What does a binder find on this surface? A lone acidic residue stands out, an aspartate in the loop that follows a helix of small and greasy side chains. It belongs to an XRE family transcriptional regulator from Cyanophyceae, and the binder is an antibody Fv with a heavy and a light chain. No structure or binding result here was measured; all of them come out of a model.

Target: MLTDAPKVIRWRLREVMARKRITGRDLASALDLHETSISRLRASDTMPRLDGEQLNALCQALDCTPGDLLEYIPDDAGQGG

Starting design, heavy chain then light chain: VH: QVQLVQSGAEVKKPGSSVKVSCKASGGSIRTSILSWVRQAPGQGLEWMGWIIPVLGRTNYAQKFQGRVIITADESSNTAYMELNSLKSEDTAVYYCAKRRRSDDPDSFLNIFGPLEIWGQGTMVTVSS VL: DIVLTQTPLSLPVSLGDQASISCRSSQSLLSINGKNRLHWYLQKPGQSPKLLIYKASNRFSGVPDRFSGSGSGTDFTLKISRVEAEDLGVYFCSQSTINAPITFGAGTKLELK

A model of the two together, with the target as the first chain:
């Protein structure tokens, strides 16, 4: 069942990492982060707080675009505006 | 401390290729980000590309796209830069260099950080 | 590409002088997190470059405190409070912002008068 939540940006890091067969350990190494940081980042279904430089580095490390990592899911009628 | 030792000087003819090696000691190249930078005689520094061996990812400067191949061999702890279709303008000292590890907890992305450890350089001379 | 313009290109000094080298960037190097992605290297004759200052103002390990970096955004300065013989060589600024390839300034040769 779909939620009636406000407009959201869906965070697709888990799906991209799975498709490219990149482990959390290896991504954490490449980005100079702890594995737990990648585990938390990957576990979220909504976009975490990231700036453009962080998003760019993820895209370069994963060989993807921002559109691969983000999906706009609009609300039903009368919600977001 | 990590050290980077490069292969020896080479003299090449135009149209040929060169493959320069960069062997690491004191640390693994697998978890490093390595750049290749060249310096023509009496000139400045020019970045060629980087490799992230653990992810199998490379990125090349547009100028070298199609002519440069950067690879890594974990078993020998050695990175390689191959430059094809050599021209006299490719005469330079070629350096491998390793980025600085982050010491900033908010430095989520030090993928393009400063180059803290440099190899000794490899002179490549292209002449007929 | 981000262009880094260094001035002067040649800086004759006497030992003990204060030296000042400027690096100007064609685009801001200030990240949203307040970090300037500008670094300084010294290349002594016959040697590879060595990192001196990273992120505009942080001295790399083993670098003497007579070296200091300052500036933000597009304008950066490297200062040497008292030049010693071991400081002679060519100084390069470099940027490593995510939005563009790594680039270097043309260099400033610090040399004796």
């Amino acid at each position: 069942m779909l939620t009636d939540a406000p407009k959201v940006i869906r965070w697709r890091l888990r799906e991209v990492m799975a498709r490219k067969r990149i482990t959390g350990r290896d991504l954490a190494s490449a980005l100079d982060l702890h594995e737990t940081s990648i585990s938390r980042l990957r576990a979220s279904d909504t976009m975490p707080r990231l700036d453009g430089e962080q998003l760019n580095a993820l895209c370069q490390a994963l060989d993807c675009t921002p559109g691969d990592l983000l999906e706009y899911i609009p609300d039903d009628a009368g919600q977001g505006g | 401390q990590v050290q980077l030792v490069q292969s020896g000087a080479e003299v090449k003819k135009p149209g040929s290729s060169v493959k320069v090696s960069c062997k690491a000691s004191g640390g693994s190249i697998r978890t490093s980000i390595l750049s290749w930078v060249r310096q023509a005689p009496g000139q400045g520094l020019e970045w060629m590309g980087w490799i992230i061996p653990v992810l199998g990812r490379t990125n090349y400067a547009q100028k070298f796209q199609g002519r440069v191949i950067i690879t890594a061999d974990e078993s020998s702890n050695t990175a390689y830069m191959e430059l094809n279709s050599l021209k006299s303008e490719d005469t330079a000292v070629y350096y491998c260099a390793k980025r600085r590890r982050s010491d900033d907890p908010d430095s989520f992305l030090n993928i393009f950080g400063p180059l803290e450890i440099w190899g000794q350089g490899t002179m490549v001379t292209v002449s007929s | 590409d981000i262009v880094l313009t260094q001035t002067p290109l040649s800086l004759p000094v006497s030992l003990g002088d204060q030296a000042s080298i400027s690096c100007r960037s064609s685009q801001s190097l200030l990240s949203i997190n307040g970090k300037n992605r500008l670094h300084w290297y010294l290349q002594k004759p016959g040697q590879s470059p060595k990192l001196l200052i990273y992120k505009a103002s942080n001295r790399f390990s083993g670098v003497p405190d007579r070296f200091s970096g300052s500036g933000s955004g597009t304008d950066f300065t490297l200062k040497i409070s008292r030049v010693e013989a071991e400081d002679l060589g060519v100084y390069f600024c470099s940027q490593s912002t995510i939005n563009a390839p790594i680039t270097f300034g043309a260099g400033t040769k610090l040399e004796l008068k």

Residues are numbered sequentially along each chain shown. The aspartate is target Asp32, which heavy-chain Arg101 meets with a salt bridge in the starting design, the first baseline. Nearby, heavy-chain Phe108 fills a greasy patch around target Leu31, Leu33, Leu41, Leu50 and Leu58.

## Heavy-chain Arg30 and Ser102, light-chain Ile32

What if heavy-chain Arg30Leu + Ser102Arg and light-chain Ile32Glu are made together? Predicted affinity holds about level, so the baseline stays. In CDR-H1, Arg30 gives up its salt bridge with target Asp26, and Leu30 only grazes Ser29. Arg102, in CDR-H3, makes just slight contact with Asp32. In CDR-L1, Glu32 gains a hydrogen bond to the backbone of Gly52 but sits near Asp51, a like charge. Heavy-chain Arg99 also gains a salt bridge with Asp32, which may offset the one lost.

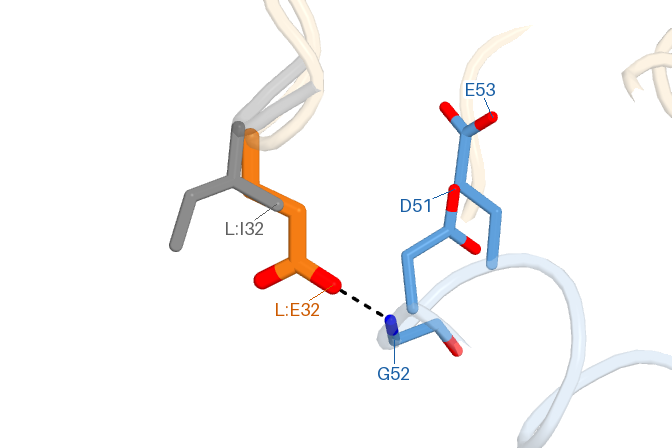
Light-chain Ile32Glu near target Asp51, Gly52 and Glu53, with the old side chain gray, the new one orange and the target blue; the old binder is laid onto the new pose. Each close-up shows one of several predicted models, with close polar atoms joined by dashes; the description keeps to bonds found in a majority of the models.

## Heavy-chain Ile33 and Arg57

Can heavy-chain Ile33Leu + Arg57Tyr improve the baseline? The variant falls far behind in the prediction and is set aside. In CDR-H2, Arg57 had bonded to the backbone of target Gln60 and formed a salt bridge with Asp63; Ile33, in CDR-H1, merely brushed Ala30. The model settles on no reliable placement for the variant, so its new contacts can't be read. Tyrosine has no charge to offer Asp63, which may contribute.

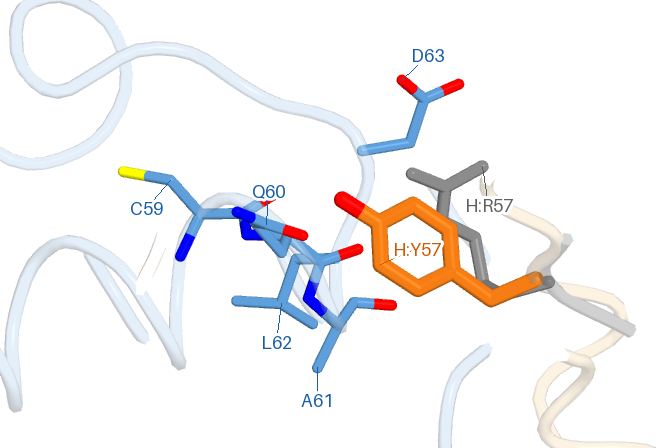
Heavy-chain Arg57Tyr near target Cys59, Gln60, Ala61, Leu62 and Asp63, with the variant laid onto the earlier design's pose.

## Heavy-chain Arg57, Arg101 and Ser102

What if position 57 keeps its charge, in heavy-chain Arg57Lys + Arg101Tyr + Ser102Arg? Predicted affinity falls, and the baseline is unchanged. Arg101Tyr removes the positive partner of target Asp32, a plausible cost, though the three substitutions can't be separated. Again there is no dependable pose from which to judge Lys57 or Arg102.

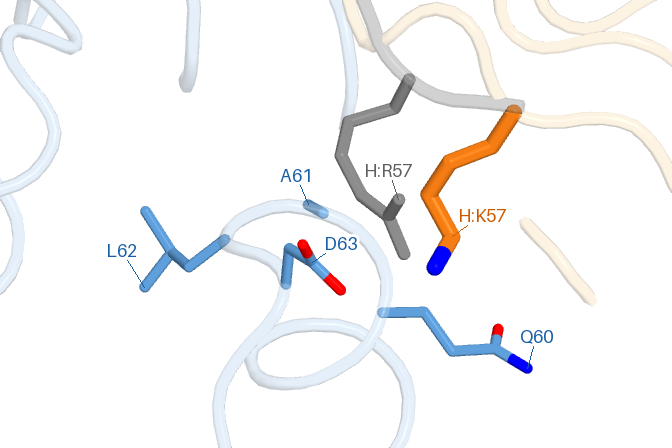
Heavy-chain Arg57Lys near target Gln60, Ala61, Leu62 and Asp63.

## Heavy-chain Arg57 and light-chain Ile32

And if both side chains shrink, with heavy-chain Arg57Ser and light-chain Ile32Gly? Predicted affinity rises, and both substitutions carry forward into a new baseline. Ser57 drops the salt bridge with target Asp63 but bonds to the backbone of Ala61. Ile32 had no steady partner; Gly32 makes a backbone hydrogen bond to Glu53. Heavy-chain Trp50 now rests against Gln60. Perhaps a small polar group suits position 57, but the pair shares the credit.

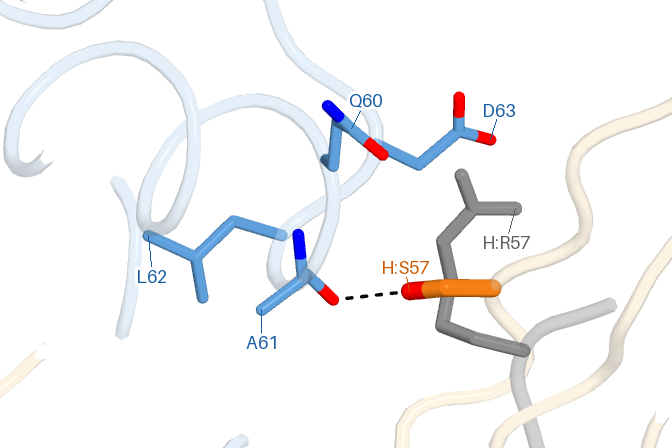
Heavy-chain Arg57Ser near target Gln60, Ala61, Leu62 and Asp63.

## Heavy-chain Trp50 and light-chain Gly32

How does the new baseline take heavy-chain Trp50Val and light-chain Gly32Glu? Very badly: predicted affinity falls far, and neither is kept. Trp50, in CDR-H2, had lain against target Gln60, and Gly32 had its backbone bond to Glu53. The variant's pose is too uncertain to show what replaces them. Valine offers much less surface than tryptophan, and glutamate brings negative charge near acidic Asp51 and Glu53; either could hurt.

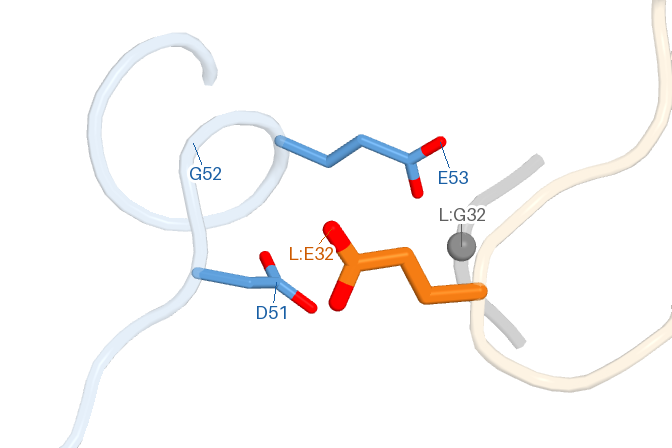
Light-chain Gly32Glu near target Asp51, Gly52 and Glu53.

## Heavy-chain Phe112 and light-chain Ile98

Do two tyrosines help, as heavy-chain Phe112Tyr and light-chain Ile98Tyr? The variant is roughly even with the baseline, which stays. In CDR-H3, Tyr112 gives up Phe112's contact with target Gln60 but hydrogen-bonds to Asn56 and to the backbone of Ala57. In CDR-L3, Tyr98 keeps its backbone bond to Asn56 and swaps contact with Ala57 for Gly52. Gains and losses may simply balance.

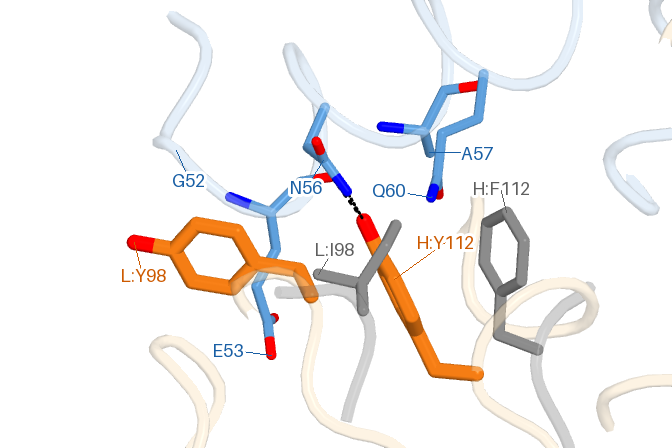
Light-chain Ile98Tyr and heavy-chain Phe112Tyr near target Gly52, Glu53, Asn56, Ala57 and Gln60.

## Heavy-chain Leu55 and Phe108

How much do the greasy side chains matter, tested by heavy-chain Leu55Val + Phe108Ala? This variant lands far behind in the prediction, and the baseline keeps both originals. Leu55, in CDR-H2, had touched target Ile22, Leu27, Ala30 and Ala61, while Phe108 had covered Leu31, Leu33, Leu41, Gln54 and Leu58. No trustworthy pose emerges. Both substitutions remove hydrophobic bulk, Phe108Ala far more of it, which probably accounts for the drop.

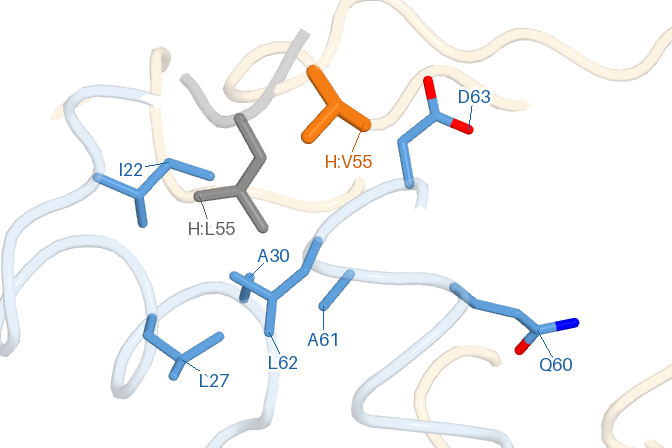
Heavy-chain Leu55Val near target Ile22, Leu27, Ala30, Gln60, Ala61, Leu62 and Asp63.

## Heavy-chain Arg101 and Ile111, light-chain Ile98

What do heavy-chain Arg101Lys + Ile111Leu and light-chain Ile98Tyr do together? They come out ahead in the prediction, and all three join the baseline. Lys101 looks weaker on paper, merely grazing target Ser29 and Asp32 where Arg101 had a salt bridge with Asp32. Leu111, in CDR-H3, reaches further: Ile111 met only Leu31, while leucine also covers Ala57, Gln60 and Ala61. That wider hydrophobic contact may drive the gain, though no variant isolates it.

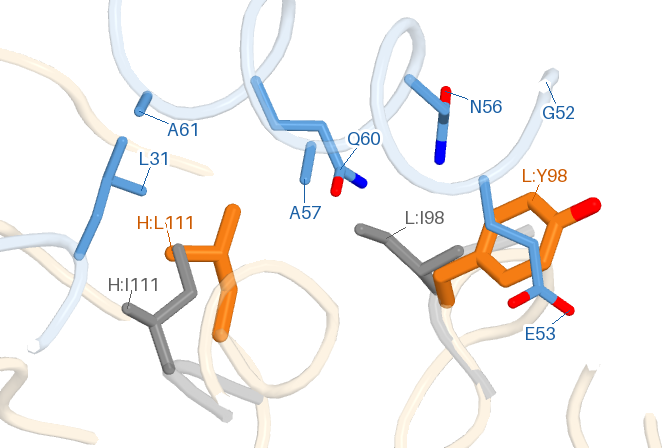
Light-chain Ile98Tyr and heavy-chain Ile111Leu near target Leu31, Gly52, Glu53, Asn56, Ala57, Gln60 and Ala61.

## Heavy-chain Leu111 and light-chain Gly32

Would a polar ring serve at position 111, in heavy-chain Leu111His with light-chain Gly32Ala? Predicted affinity falls, and the baseline stands. His111 keeps target Leu31 but loses Ala57, Gln60 and Ala61. Ala32 makes only slight contact with Asp51. Histidine is more polar than leucine, a likely poor match for this greasy spot.

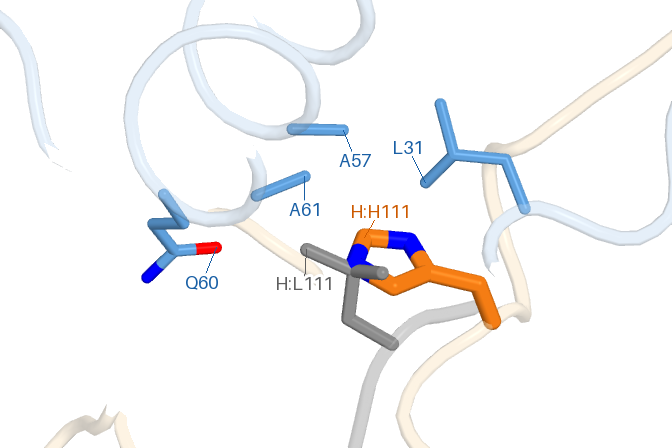
Heavy-chain Leu111His near target Leu31, Ala57, Gln60 and Ala61.

## Heavy-chain Thr31 and Ser57

What about heavy-chain Thr31Pro + Ser57Thr? The variant comes out behind in the prediction, so Thr31 and Ser57 remain. Thr57 still bonds to the backbone of target Ala61, while Pro31, in CDR-H1, loosens its hold on Ser29. Elsewhere, Arg99 loses its bond to the backbone of Ala30, yet Ile52 and Val54 gain contact with that residue. These mixed changes don't clearly explain the result.

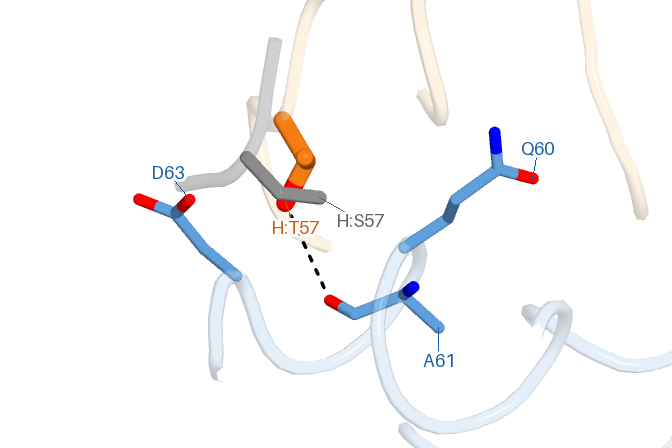
Heavy-chain Ser57Thr near target Gln60, Ala61 and Asp63.

## Heavy-chain Ser107 and light-chain Gly32

Does heavy-chain Ser107Asn with light-chain Gly32Ala shift anything? Hardly: predicted affinity stays about the same, and neither is adopted. In CDR-H3, Ser107 had bonded to the backbone of target Asp32; Asn107 only skims Leu33. Ala32, meanwhile, makes a backbone bond to Glu53. One hydrogen bond lost and one gained may cancel.

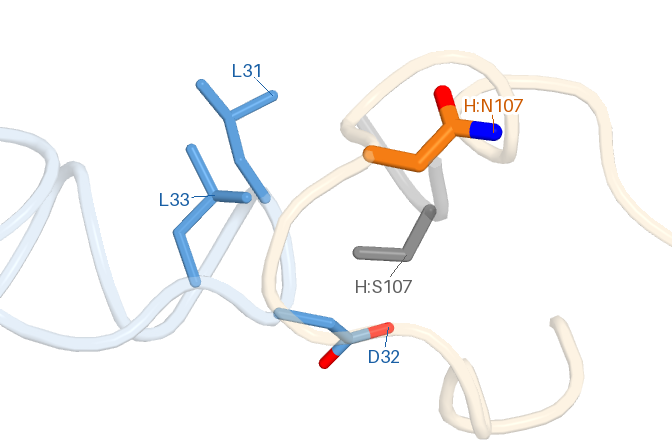
Heavy-chain Ser107Asn near target Leu31, Asp32 and Leu33.

## Heavy-chain Ile33 and light-chain Ser31

Are heavy-chain Ile33Leu and light-chain Ser31Gly felt at all? The prediction is nearly unmoved, and the baseline stays. Ile33 had only light contact with target Ala30, and Leu33 has no steady partner. Gly31, in CDR-L1, grazes Glu53 much as Ser31 did. Little contact was at stake. Since Ile33Leu is tolerated here, Arg57Tyr looks the likelier culprit in their earlier pairing, though the background has changed.

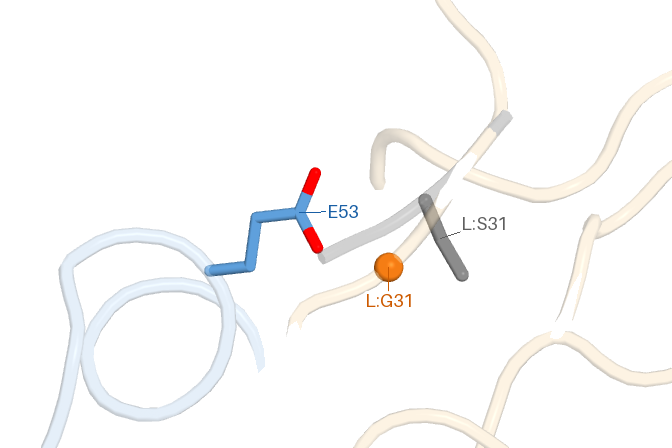
Light-chain Ser31Gly near target Glu53.

## Heavy-chain Val54 and light-chain Tyr98

Can heavy-chain Val54Ile and light-chain Tyr98Phe refine the fit? Predicted affinity falls, and both are dropped. Ile54, in CDR-H2, still touches target Asp26. Phe98 keeps Glu53, Asn56 and the backbone bond to Asn56, and adds Gly52. Heavy-chain Thr31 does lose Ser29, but the contacts offer no convincing reason for the drop.

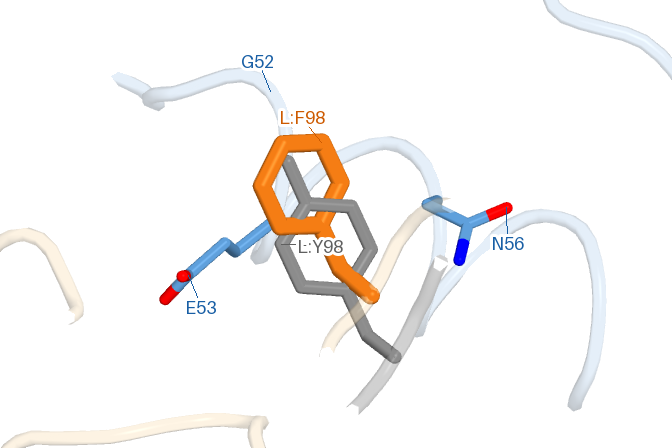
Light-chain Tyr98Phe near target Gly52, Glu53 and Asn56.

## Heavy-chain Ser102, Phe108 and Phe112

What follows from heavy-chain Ser102Asp + Phe108Met + Phe112Tyr? Predicted affinity is about unchanged, and the baseline holds. Met108 keeps target Leu33, Gln54 and Leu58, as a large hydrophobic side chain might. Asp102 loses the backbone bond to Asp32, perhaps because like charges repel. Tyr112 gains hydrogen bonds to Asn56, Gln60 and the backbone of Ala57.

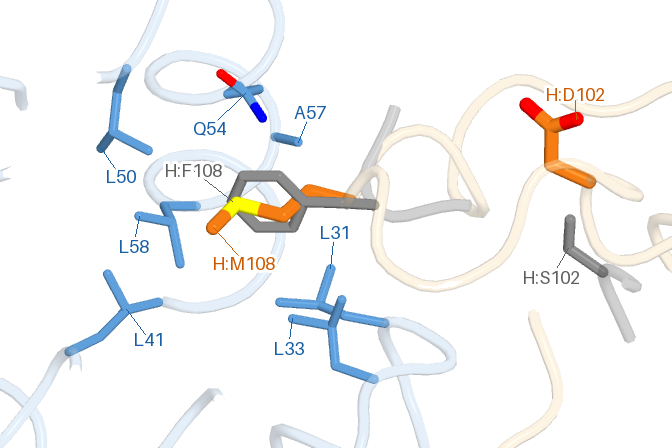
Heavy-chain Phe108Met and Ser102Asp near target Leu31, Leu33, Leu41, Leu50, Gln54, Ala57 and Leu58.

## Light-chain Gly32 and Tyr98

Does a positive charge help in light-chain Gly32Arg + Tyr98Phe? The variant matches the baseline closely, and neither substitution is carried on. Arg32 forms a salt bridge with target Asp51, opposite charges meeting. Phe98 keeps its backbone bond to Asn56 but loses its side-chain contacts with Glu53 and Asn56, which may offset that gain.

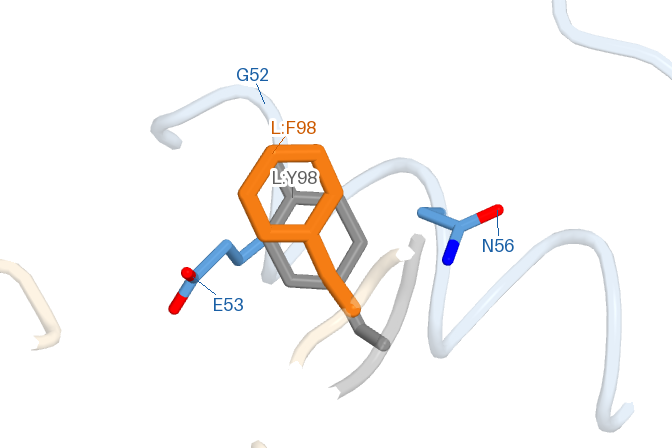
Light-chain Tyr98Phe near target Gly52, Glu53 and Asn56.

## Heavy-chain Ile33 and light-chain Ala100

What do heavy-chain Ile33Val and light-chain Ala100Leu bring? Predicted affinity rises, and both enter the baseline. Val33 still only brushes target Ala30. In CDR-L3, Ala100 had no steady partner, whereas Leu100 lies against Gln60. Heavy-chain Asn110 gains bonds to the backbone of Leu31 and Asp32, while Trp50 loses Gln60. The larger Leu100 side chain plausibly helps, but the pair isn't separated.

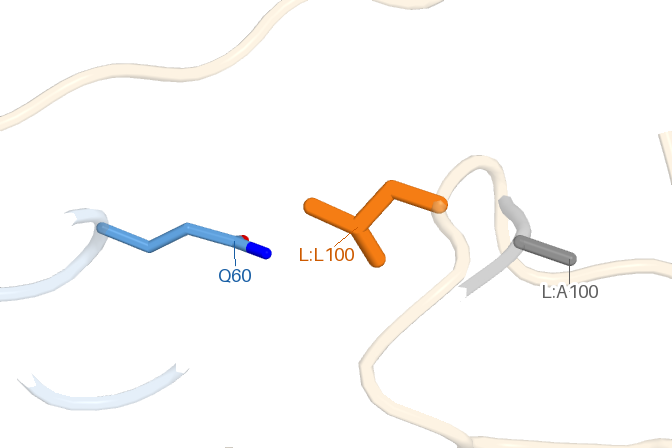
Light-chain Ala100Leu near target Gln60.

## Heavy-chain Arg99 and Ser107

Can CDR-H3 spare its arginine, in heavy-chain Arg99Gly + Ser107Val? Predicted affinity falls far, and the baseline keeps Arg99 and Ser107. Arg99 had a salt bridge with target Asp32 and a bond to the backbone of Ala30; Gly99 has neither. Val107 does settle against Leu33, but Ser102 also loses its contacts with Asp32. Losing the positive charge opposite Asp32 is a likely cause.

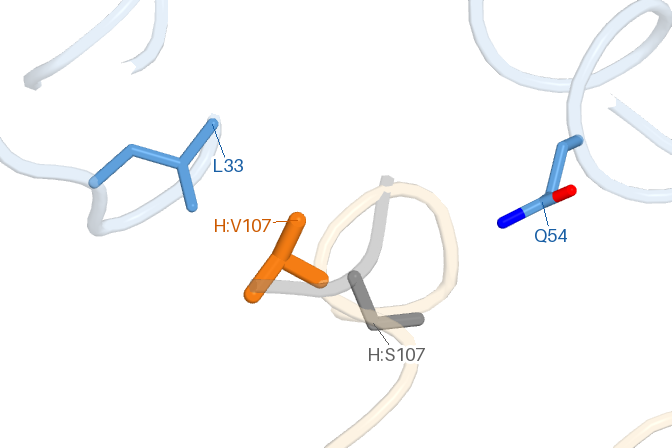
Heavy-chain Ser107Val near target Leu33 and Gln54.

## The design that remains

Which design leads overall? It is the baseline with heavy-chain Ile33Val + Arg57Ser + Arg101Lys + Ile111Leu and light-chain Ile32Gly + Ile98Tyr + Ala100Leu, predicted to bind far better than the start.

Final design, heavy chain then light chain: VH: QVQLVQSGAEVKKPGSSVKVSCKASGGSIRTSVLSWVRQAPGQGLEWMGWIIPVLGSTNYAQKFQGRVIITADESSNTAYMELNSLKSEDTAVYYCAKRRKSDDPDSFLNLFGPLEIWGQGTMVTVSS VL: DIVLTQTPLSLPVSLGDQASISCRSSQSLLSGNGKNRLHWYLQKPGQSPKLLIYKASNRFSGVPDRFSGSGSGTDFTLKISRVEAEDLGVYFCSQSTYNLPITFGAGTKLELK

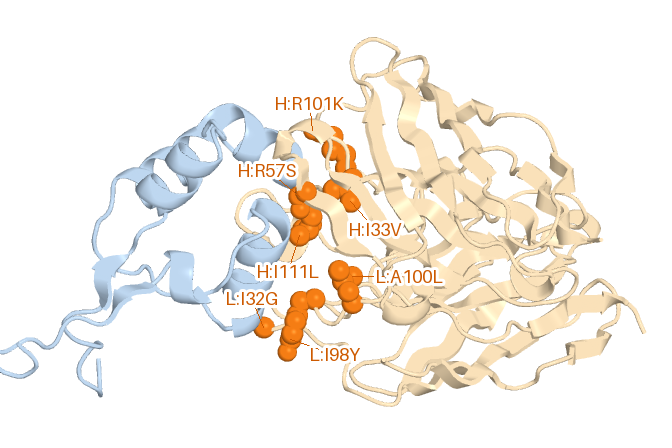
The whole final complex, target pale blue and binder pale orange, with side chains that differ from the start as orange spheres.

## What this target wants

Which positions carry the interface? The predictions favor a greasy CDR-H3 core. Heavy-chain 108 wants a large hydrophobic side chain against the target's leucines: phenylalanine leads, methionine holds level in a group, and alanine belongs to a variant that falls far. Leucine suits heavy-chain 111, where histidine looks poor. Leu55 is worth keeping, though its role was tested only alongside Phe108.

Where does charge belong? Opposite target Asp32: Arg99 meets it in the final model, as does Lys101. Avoid stripping positive charge there. The Arg30 salt bridge with Asp26 seems less critical, since a variant without it stays level.

Where is small or flexible better? Serine is favored at heavy-chain 57, while lysine, tyrosine and threonine all sit in variants that fall, always with other substitutions. Light-chain 32 accepts glycine, and alanine or arginine can hold level; glutamate gives mixed results beside acidic neighbors. On the light chain, Tyr98 and Leu100 add contact near Asn56 and Gln60, though neither is credited alone.